# A nanobody against a DUF4298 protein

The target was a DUF4298 domain-containing protein from Flavobacterium. Its binding site was almost entirely helical, joining a stretch near the N-terminus with another near the C-terminus.

Target sequence: MSRDNMDNLWNEVIKVLQVVKSKITSEIDLLWTHYNSVEELRSEINRIDYLLKDKNEKGLELLGYLFAPTGTFQEISMQNEWIEEYINLSSEFDTLYKILKT

The binder was a nanobody of 123 residues.

Starting sequence: EVQLVESGGGLVQPGGSLRLSCAASGFTISTKIISWVRQAPGKGLEWIGTIFRLGVTEYNPSLKSLVTISRDNSKNTLYLQMNSLRAEDTATYYCAAANVLSLLQDLSDLEYWGQGTTVTVSS

Structure prediction before any mutation:
Amino acid sequence: MSRDNMDNLWNEVIKVLQVVKSKITSEIDLLWTHYNSVEELRSEINRIDYLLKDKNEKGLELLGYLFAPTGTFQEISMQNEWIEEYINLSSEFDTLYKILKT
Amino acid sequence: EVQLVESGGGLVQPGGSLRLSCAASGFTISTKIISWVRQAPGKGLEWIGTIFRLGVTEYNPSLKSLVTISRDNSKNTLYLQMNSLRAEDTATYYCAAANVLSLLQDLSDLEYWGQGTTVTVSS
């Protein structure tokens, strides 16, 4: 795997996160999450975005936590009617995670 | 029904260019990871490149300078542009889709295959 290929894959992870970020509106229902506010969730997403742009593996770990089964992104996608898009994004992330961590 | 149909193959002279098409039906093309793969006569399958759901492309390093993958979502179609063709590029060319991949060049995760289009590079 060349260095250029790895850079492109990190960029795709960033795109996955930006799509999720675009789904998080001020009216989003967070009832089944541990977040107390939309601002708290957005703050964590912005930190993850920074880490991913730095190619820091902690960003992948934190994003993986959010994509985990019954995790934040699954819960909010079900509650806000984008579960099909979540499934596609989760599958994309799973692929990118596997490739980047090997 | 997830289906992929390749087209655009044919006879081309060495040094020529060709654009192959891969038309998707039964799904929206941007919802899957899609690879171009080829098989030369008497040889195994060779990974050419992959386009991810959100548009990033990755290529076999040995072919990267000769090929370009693009996607037109409005036509639900994937393209493979091939330039500076040589006799060794003679092959059947396939597009194939997956939901998840473990490795880029590992073709075992590709679930849905087209029937292929044949390119012959000859004088």
């Amino acid at each position: 795997m060349s260095r250029d290929n790895m850079d492109n894959l990190w960029n795709e992870v960033i795109k996955v996160l930006q799509v999720v970020k675009s789904k998080i509106t001020s009216e989003i229902d967070l009832l089944w999450t541990h977040y107390n506010s939309v601002e708290e969730l957005r703050s964590e997403i912005n930190r993850i975005d920074y880490l991913l742009k730095d190619k820091n593996e902690k960003g992948l770990e934190l994003l993986g936590y959010l994509f985990a089964p019954t995790g934040t992104f699954q819960e909010i996608s079900m509650q806000n009617e984008w579960i099909e898009e979540y499934i596609n994004l989760s599958s994309e992330f799973d692929t990118l995670y596997k490739i980047l961590k090997t | 029904e997830v289906q992929l149909v390749e087209s655009g193959g044919g006879l081309v002279q060495p040094g020529g260019s060709l654009r192959l098409s891969c038309a998707a039906s039964g799904f929206t093309i941007s919802t899957k990871i899609i690879s171009w793969v080829r098989q030369a006569p008497g040889k195994g399958l060779e990974w050419i490149g992959t386009i991810f759901r959100l548009g990033v492309t990755e290529y076999n390093p040995s072919l990267k300078s000769l090929v370009t993958i693009s996607r037109d979502n409005s036509k639900n179609t994937l393209y493979l542009q091939m330039n500076s063709l040589r006799a060794e590029d003679t092959a059947t060319y396939y597009c194939a889709a997956a939901n998840v991949l473990s490795l880029l060049q590992d073709l075992s995760d590709l679930e849905y295959w087209g029937q292929g289009t044949t390119v012959t590079v000859s004088s």

Numbering runs sequentially along each chain and follows no antibody scheme. All structures and outcomes here were computed, and none was measured. Each round made an edit to the best design so far, called the incumbent.

## CDR2 and CDR3 against the helices

Round 1. Were the binder to take on R53Y, the predicted result would be a large loss of binding. In CDR2, R53 had rested against target N88 and E92, holding E92 with a salt bridge and a backbone hydrogen bond. The tyrosine variant could not be placed reliably, perhaps because a neutral, rigid ring suited this acidic spot poorly.

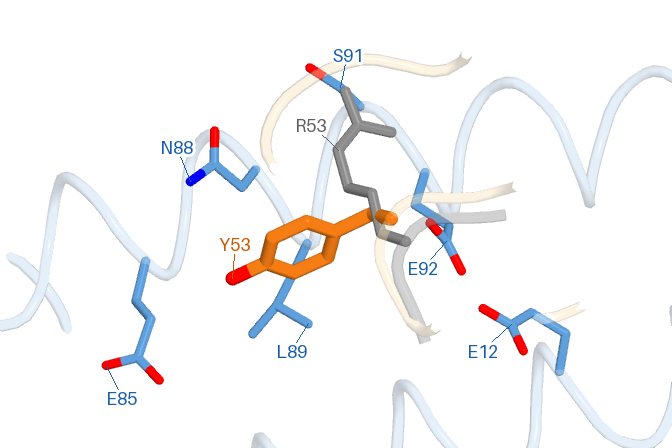
R53Y, with the old side chain in gray, the new one in orange, and target residues including E12, N88 and E92 in blue. Each close-up shows one of several predicted models, with close polar atoms joined by dashes; the text counts only contacts that most of the models share.

Round 2. The V56S variant was predicted to be better able to bind, and it became the incumbent. In CDR2, valine had touched target N8 and E12. Serine kept the backbone hydrogen bond to E12 and added hydrogen bonds to target E12 and K15, so a hydroxyl probably suited this charged patch better.

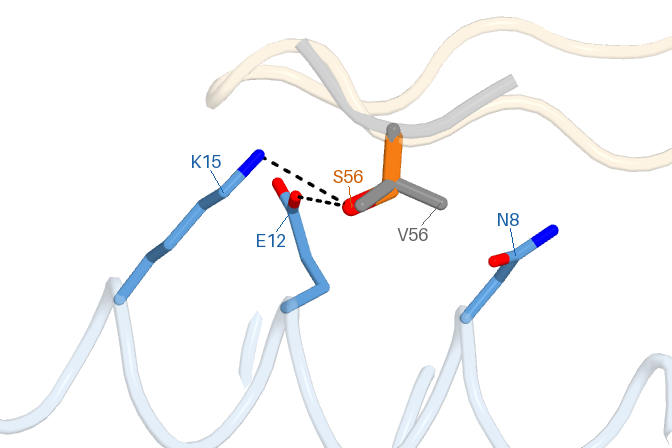
V56S beside target N8, E12 and K15.

Round 3. Consider L101Y, which greatly worsened modelled binding. L101, in CDR3, had made a backbone hydrogen bond to target T95. No dependable pose emerged with tyrosine, whose bulk may have kept the loop from approaching the helix.

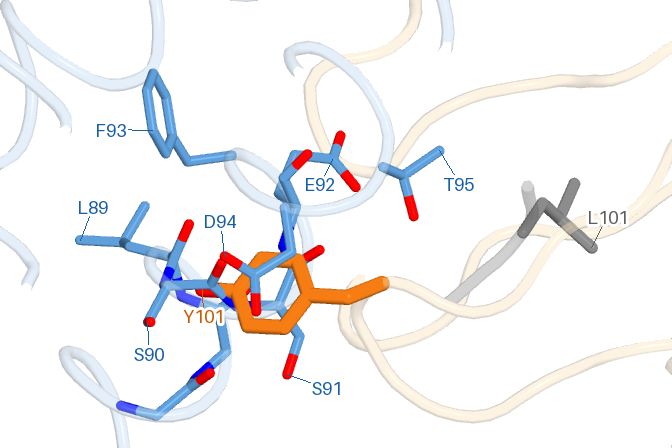
L101Y laid onto the earlier design's pose, with target I87 through T95.

Round 4. R53Q appeared detrimental to predicted binding. Glutamine hydrogen-bonded to target S91 and still touched E92, but lost arginine's salt bridge and backbone hydrogen bond there. Binder L54 also exchanged its contacts with target E12 for ones with L89 and E92. Both the missing charge and this shift may have contributed.

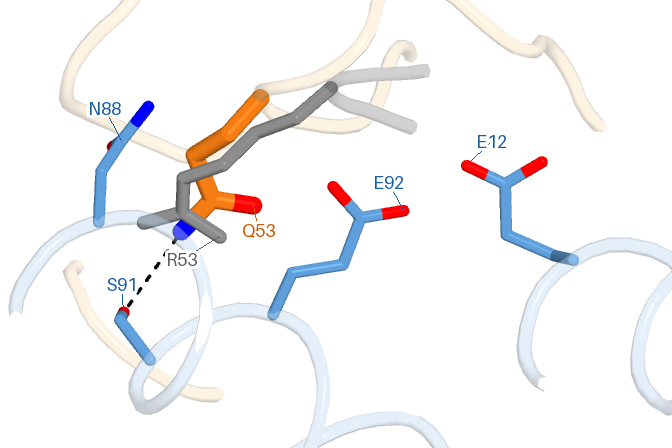
R53Q among target E12, N88, S91 and E92.

## CDR1 and CDR3 around target T95

Round 5. I33H: computed binding deteriorated sharply against the incumbent. In CDR1, I33 had leaned on target T95. Histidine kept that contact and added hydrogen bonds to target E92 and T95. Among other rearrangements, however, binder F52, R53 and L54 lost packing against target E92, N88 and V19, respectively. The new bonds seemingly came at the expense of CDR2's fit.

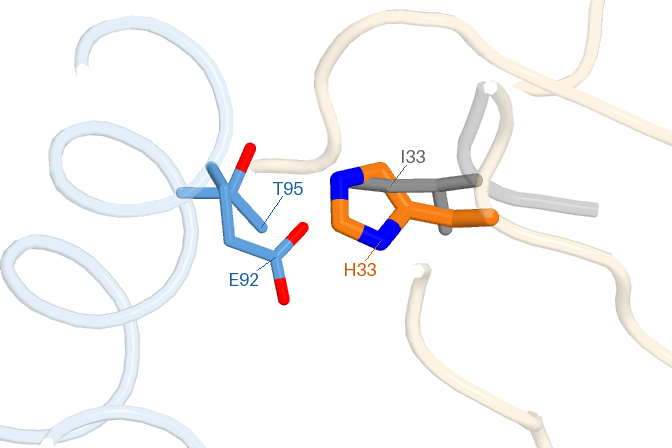
I33H beside target E92 and T95.

Round 6. Once N99L was in the sequence, predicted affinity was far lower. Binder N99 had only grazed target S91 and T95, yet the leucine variant had no trustworthy placement. Such light contacts did not explain the loss.

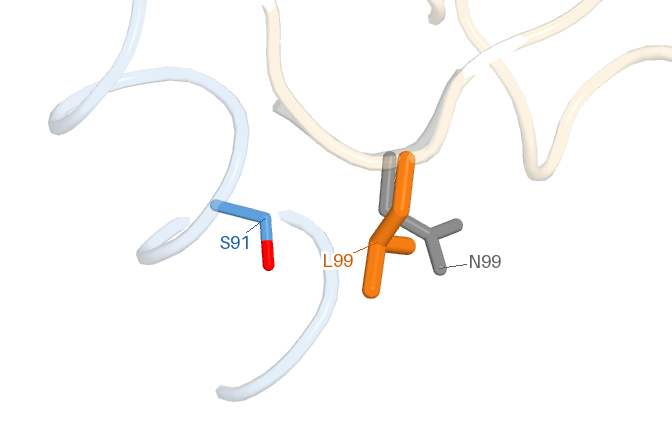
N99L beside target S91.

Round 7. Were S102Y introduced, a large loss of binding would be expected. Binder S102 had just brushed target K98 and I99. Tyrosine settled against K98, and binder E58 gained a hydrogen bond to target N5. These gains left the result unexplained, a reminder that added contact need not improve a design.

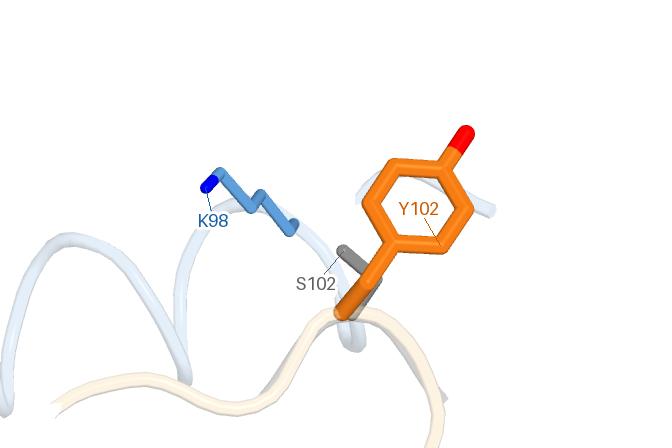
S102Y beside target K98.

## CDR2 near target E12

Round 8. The S56R variant was predicted to be far less able to bind. Serine had hydrogen-bonded to target E12 and K15, whereas the arginine complex could not be modelled with confidence. Although arginine might seem a natural partner for E12, it may have been too long, or repelled by K15.

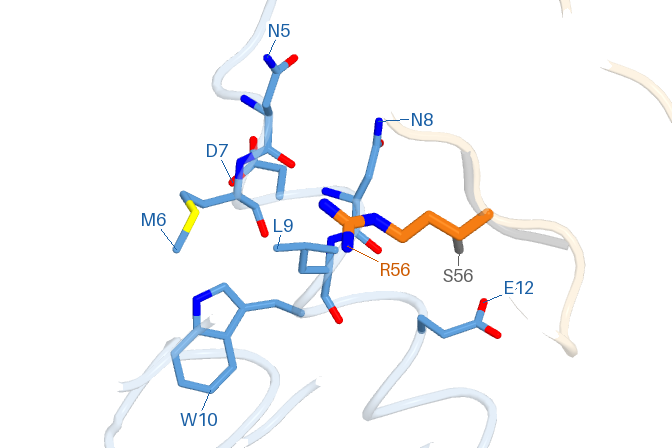
S56R laid onto the earlier design's pose, with target residues including N5, N8, L9 and E12.

## CDR3 near the target's C-terminus

Round 9. Consider S102Q, which made computed binding much worse. Serine had made only glancing contact with target K98 and I99, and glutamine left the pose uncertain. Together with the tyrosine result, this suggested that the loop needed a small residue here.

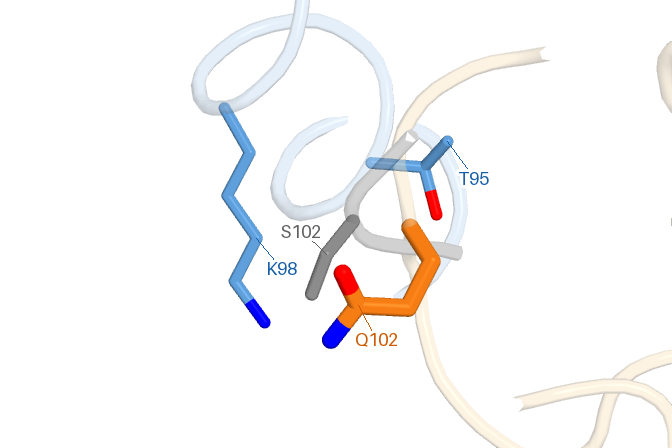
S102Q laid onto the earlier design's pose, with target T95 and K98.

Round 10. L103G appeared beneficial to predicted binding and joined V56S in the incumbent. Leucine had scarcely reached target T102, glycine scarcely reached target I99, and binder V100 lost its packing against target T95. The contacts did not account for the gain, though glycine may have let the loop bend more easily.

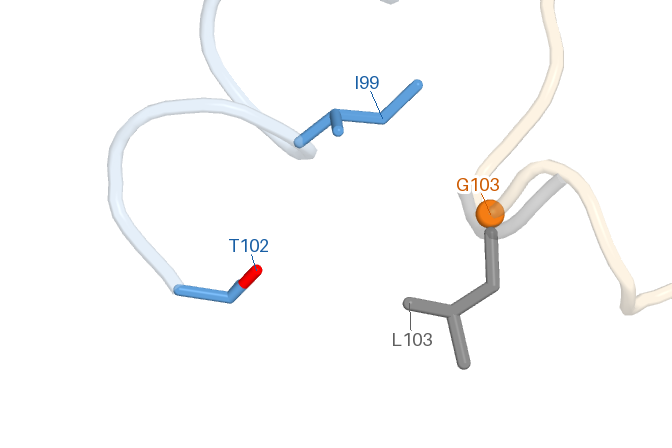
L103G near target I99 and T102.

## CDR2 along the N-terminal helix

Round 11. E58V: modelled binding improved over the incumbent, and the edit was carried forward. Glutamate had lain against target M1 and L9, while valine sat against N5 and L9. Binder Y59 gained a backbone hydrogen bond to target N5, and binder L54 lost one to target E92. A compact nonpolar side chain plausibly fitted L9 better and let the neighboring backbone approach.

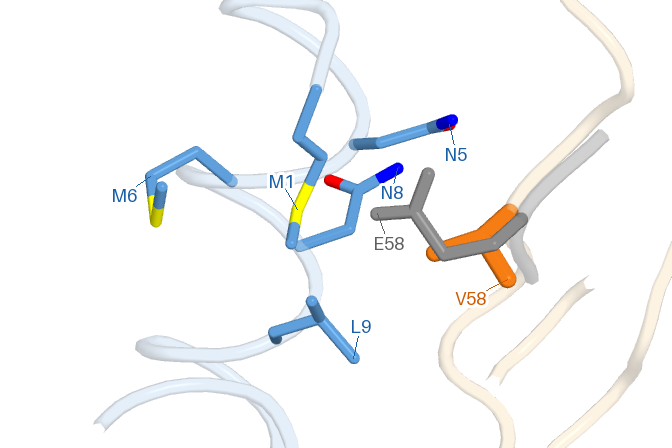
E58V with target M1, N5, M6, N8 and L9.

Round 12. Once S56D was in place, predicted affinity was about unchanged, so serine stayed. Both residues touched target N8 and E12. Aspartate also pressed against target N11 and K15 and formed a salt bridge with K15, but brought its negative charge close to E12. Attraction and repulsion may have cancelled.

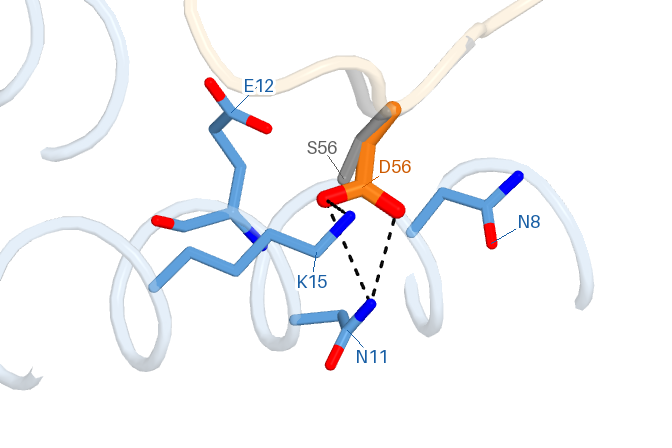
S56D among target N8, N11, E12 and K15.

Round 13. Were the binder to carry V58Y, the expected result would be a loss of binding. Tyrosine met target N5 and L9 just as valine had, so the contacts offered no explanation. The ring may simply have been too large.

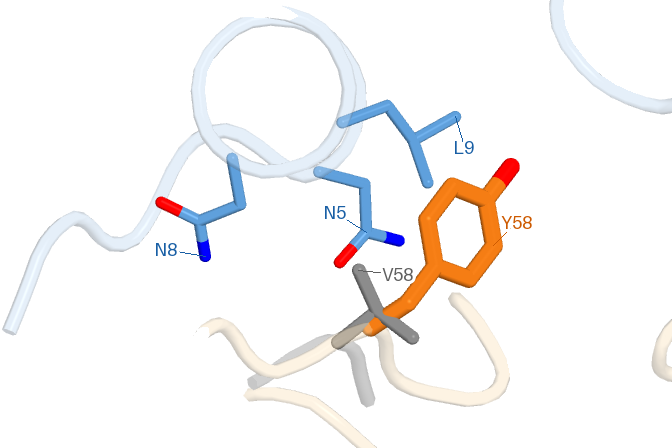
V58Y beside target N5, N8 and L9.

## CDR1 and CDR2 along the C-terminal helix

Round 14. The I33L variant was predicted to be about as able to bind as the incumbent, which kept isoleucine. Both side chains rested on target T95. Given the histidine result, aliphatic character seemed to matter more than exact branching.

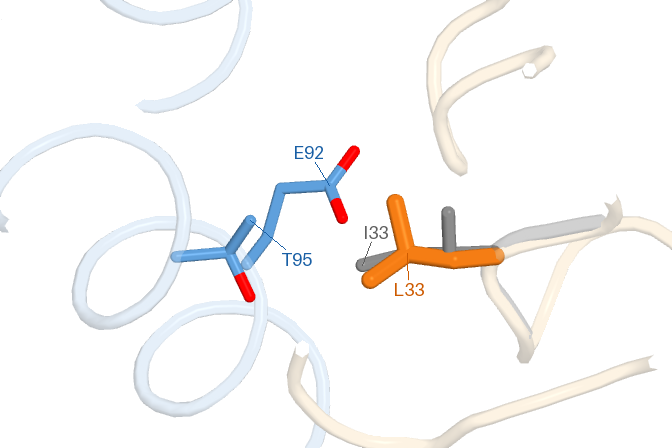
I33L beside target E92 and T95.

Round 15. Consider R53K, which left computed binding about level and was not adopted. Lysine kept the backbone hydrogen bonds to target E12 and E92. It lacked arginine's salt bridge but hydrogen-bonded to target N88 and S91, while binder F52 gained contact with target I99. Set beside glutamine and tyrosine, this suggested that a long, positive side chain mattered more than one particular salt bridge.

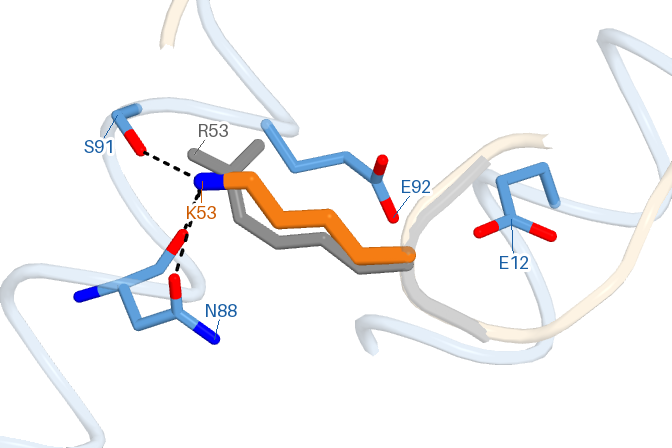
R53K among target E12, N88, S91 and E92.

Round 16. T31Y appeared inconsequential for predicted binding, and the incumbent stood. At this CDR1 position, threonine and tyrosine alike only skimmed target N88, so the ring apparently found little to engage.

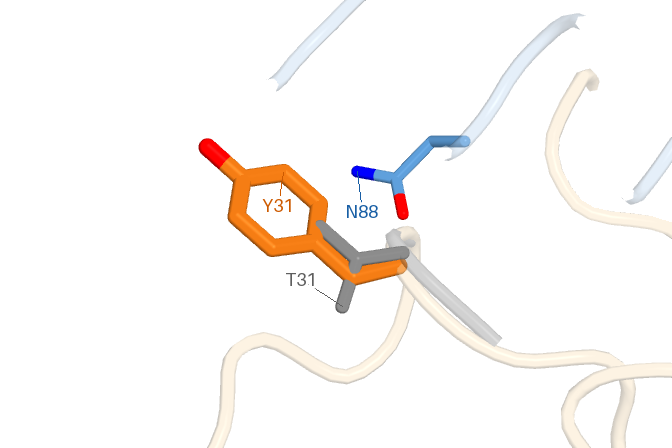
T31Y near target N88.

Round 17. T31N: modelled binding held roughly steady, and threonine remained. Asparagine made the same faint contact with target N88, consistent with a tolerant position at the rim.

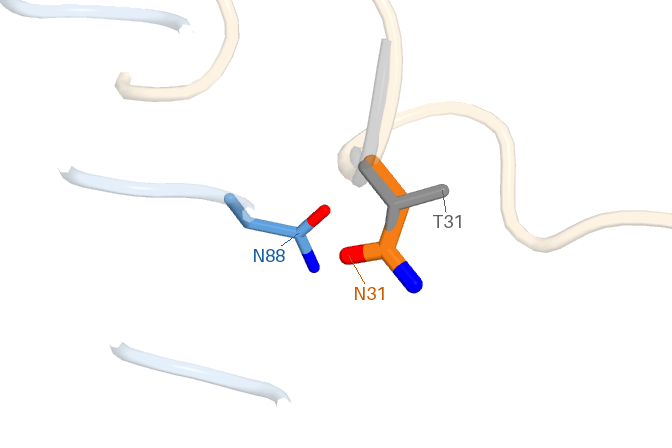
T31N near target N88.

## The whole interface

The best design was V56S/E58V/L103G. Its predicted binding ranked far above that of the starting design, and its interface was modelled with confidence.

Final sequence: EVQLVESGGGLVQPGGSLRLSCAASGFTISTKIISWVRQAPGKGLEWIGTIFRLGSTVYNPSLKSLVTISRDNSKNTLYLQMNSLRAEDTATYYCAAANVLSGLQDLSDLEYWGQGTTVTVSS

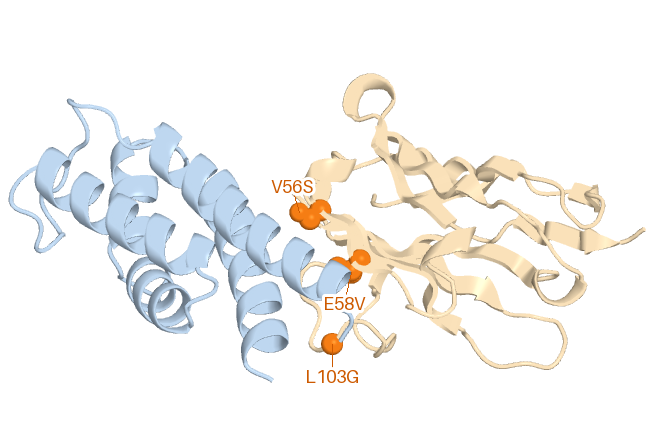
The final complex, with the target in pale blue, the binder in pale orange and the side chains that differ from the start as orange spheres.

The predictions favored an interface carried mainly by CDR2. Binder F52 lay against target L9, E12, E92 and L96, and binder L54 against target E12, K15, V16 and V19. Binder T57 and Y59 made backbone hydrogen bonds to target N8 and N5, and framework K64 formed a salt bridge with target D4. None of these binder positions was edited, so their importance was inferred from contacts alone. In CDR3, V100, L101 and L104 met target S91, T95 and I99, respectively.

Among the binder positions tested, the predictions favored arginine or lysine at 53 near target E92, a short polar residue at 56 by target E12 and K15, and a compact nonpolar one at 58 against target L9. They also favored isoleucine or leucine at binder position 33, glycine at 103, and leaving N99, L101 and S102 alone, while position 31 accepted each residue tried. They disfavored neutral replacements at 53, histidine at 33, arginine at 56, leucine at 99, and bulkier side chains at 58, 101 and 102.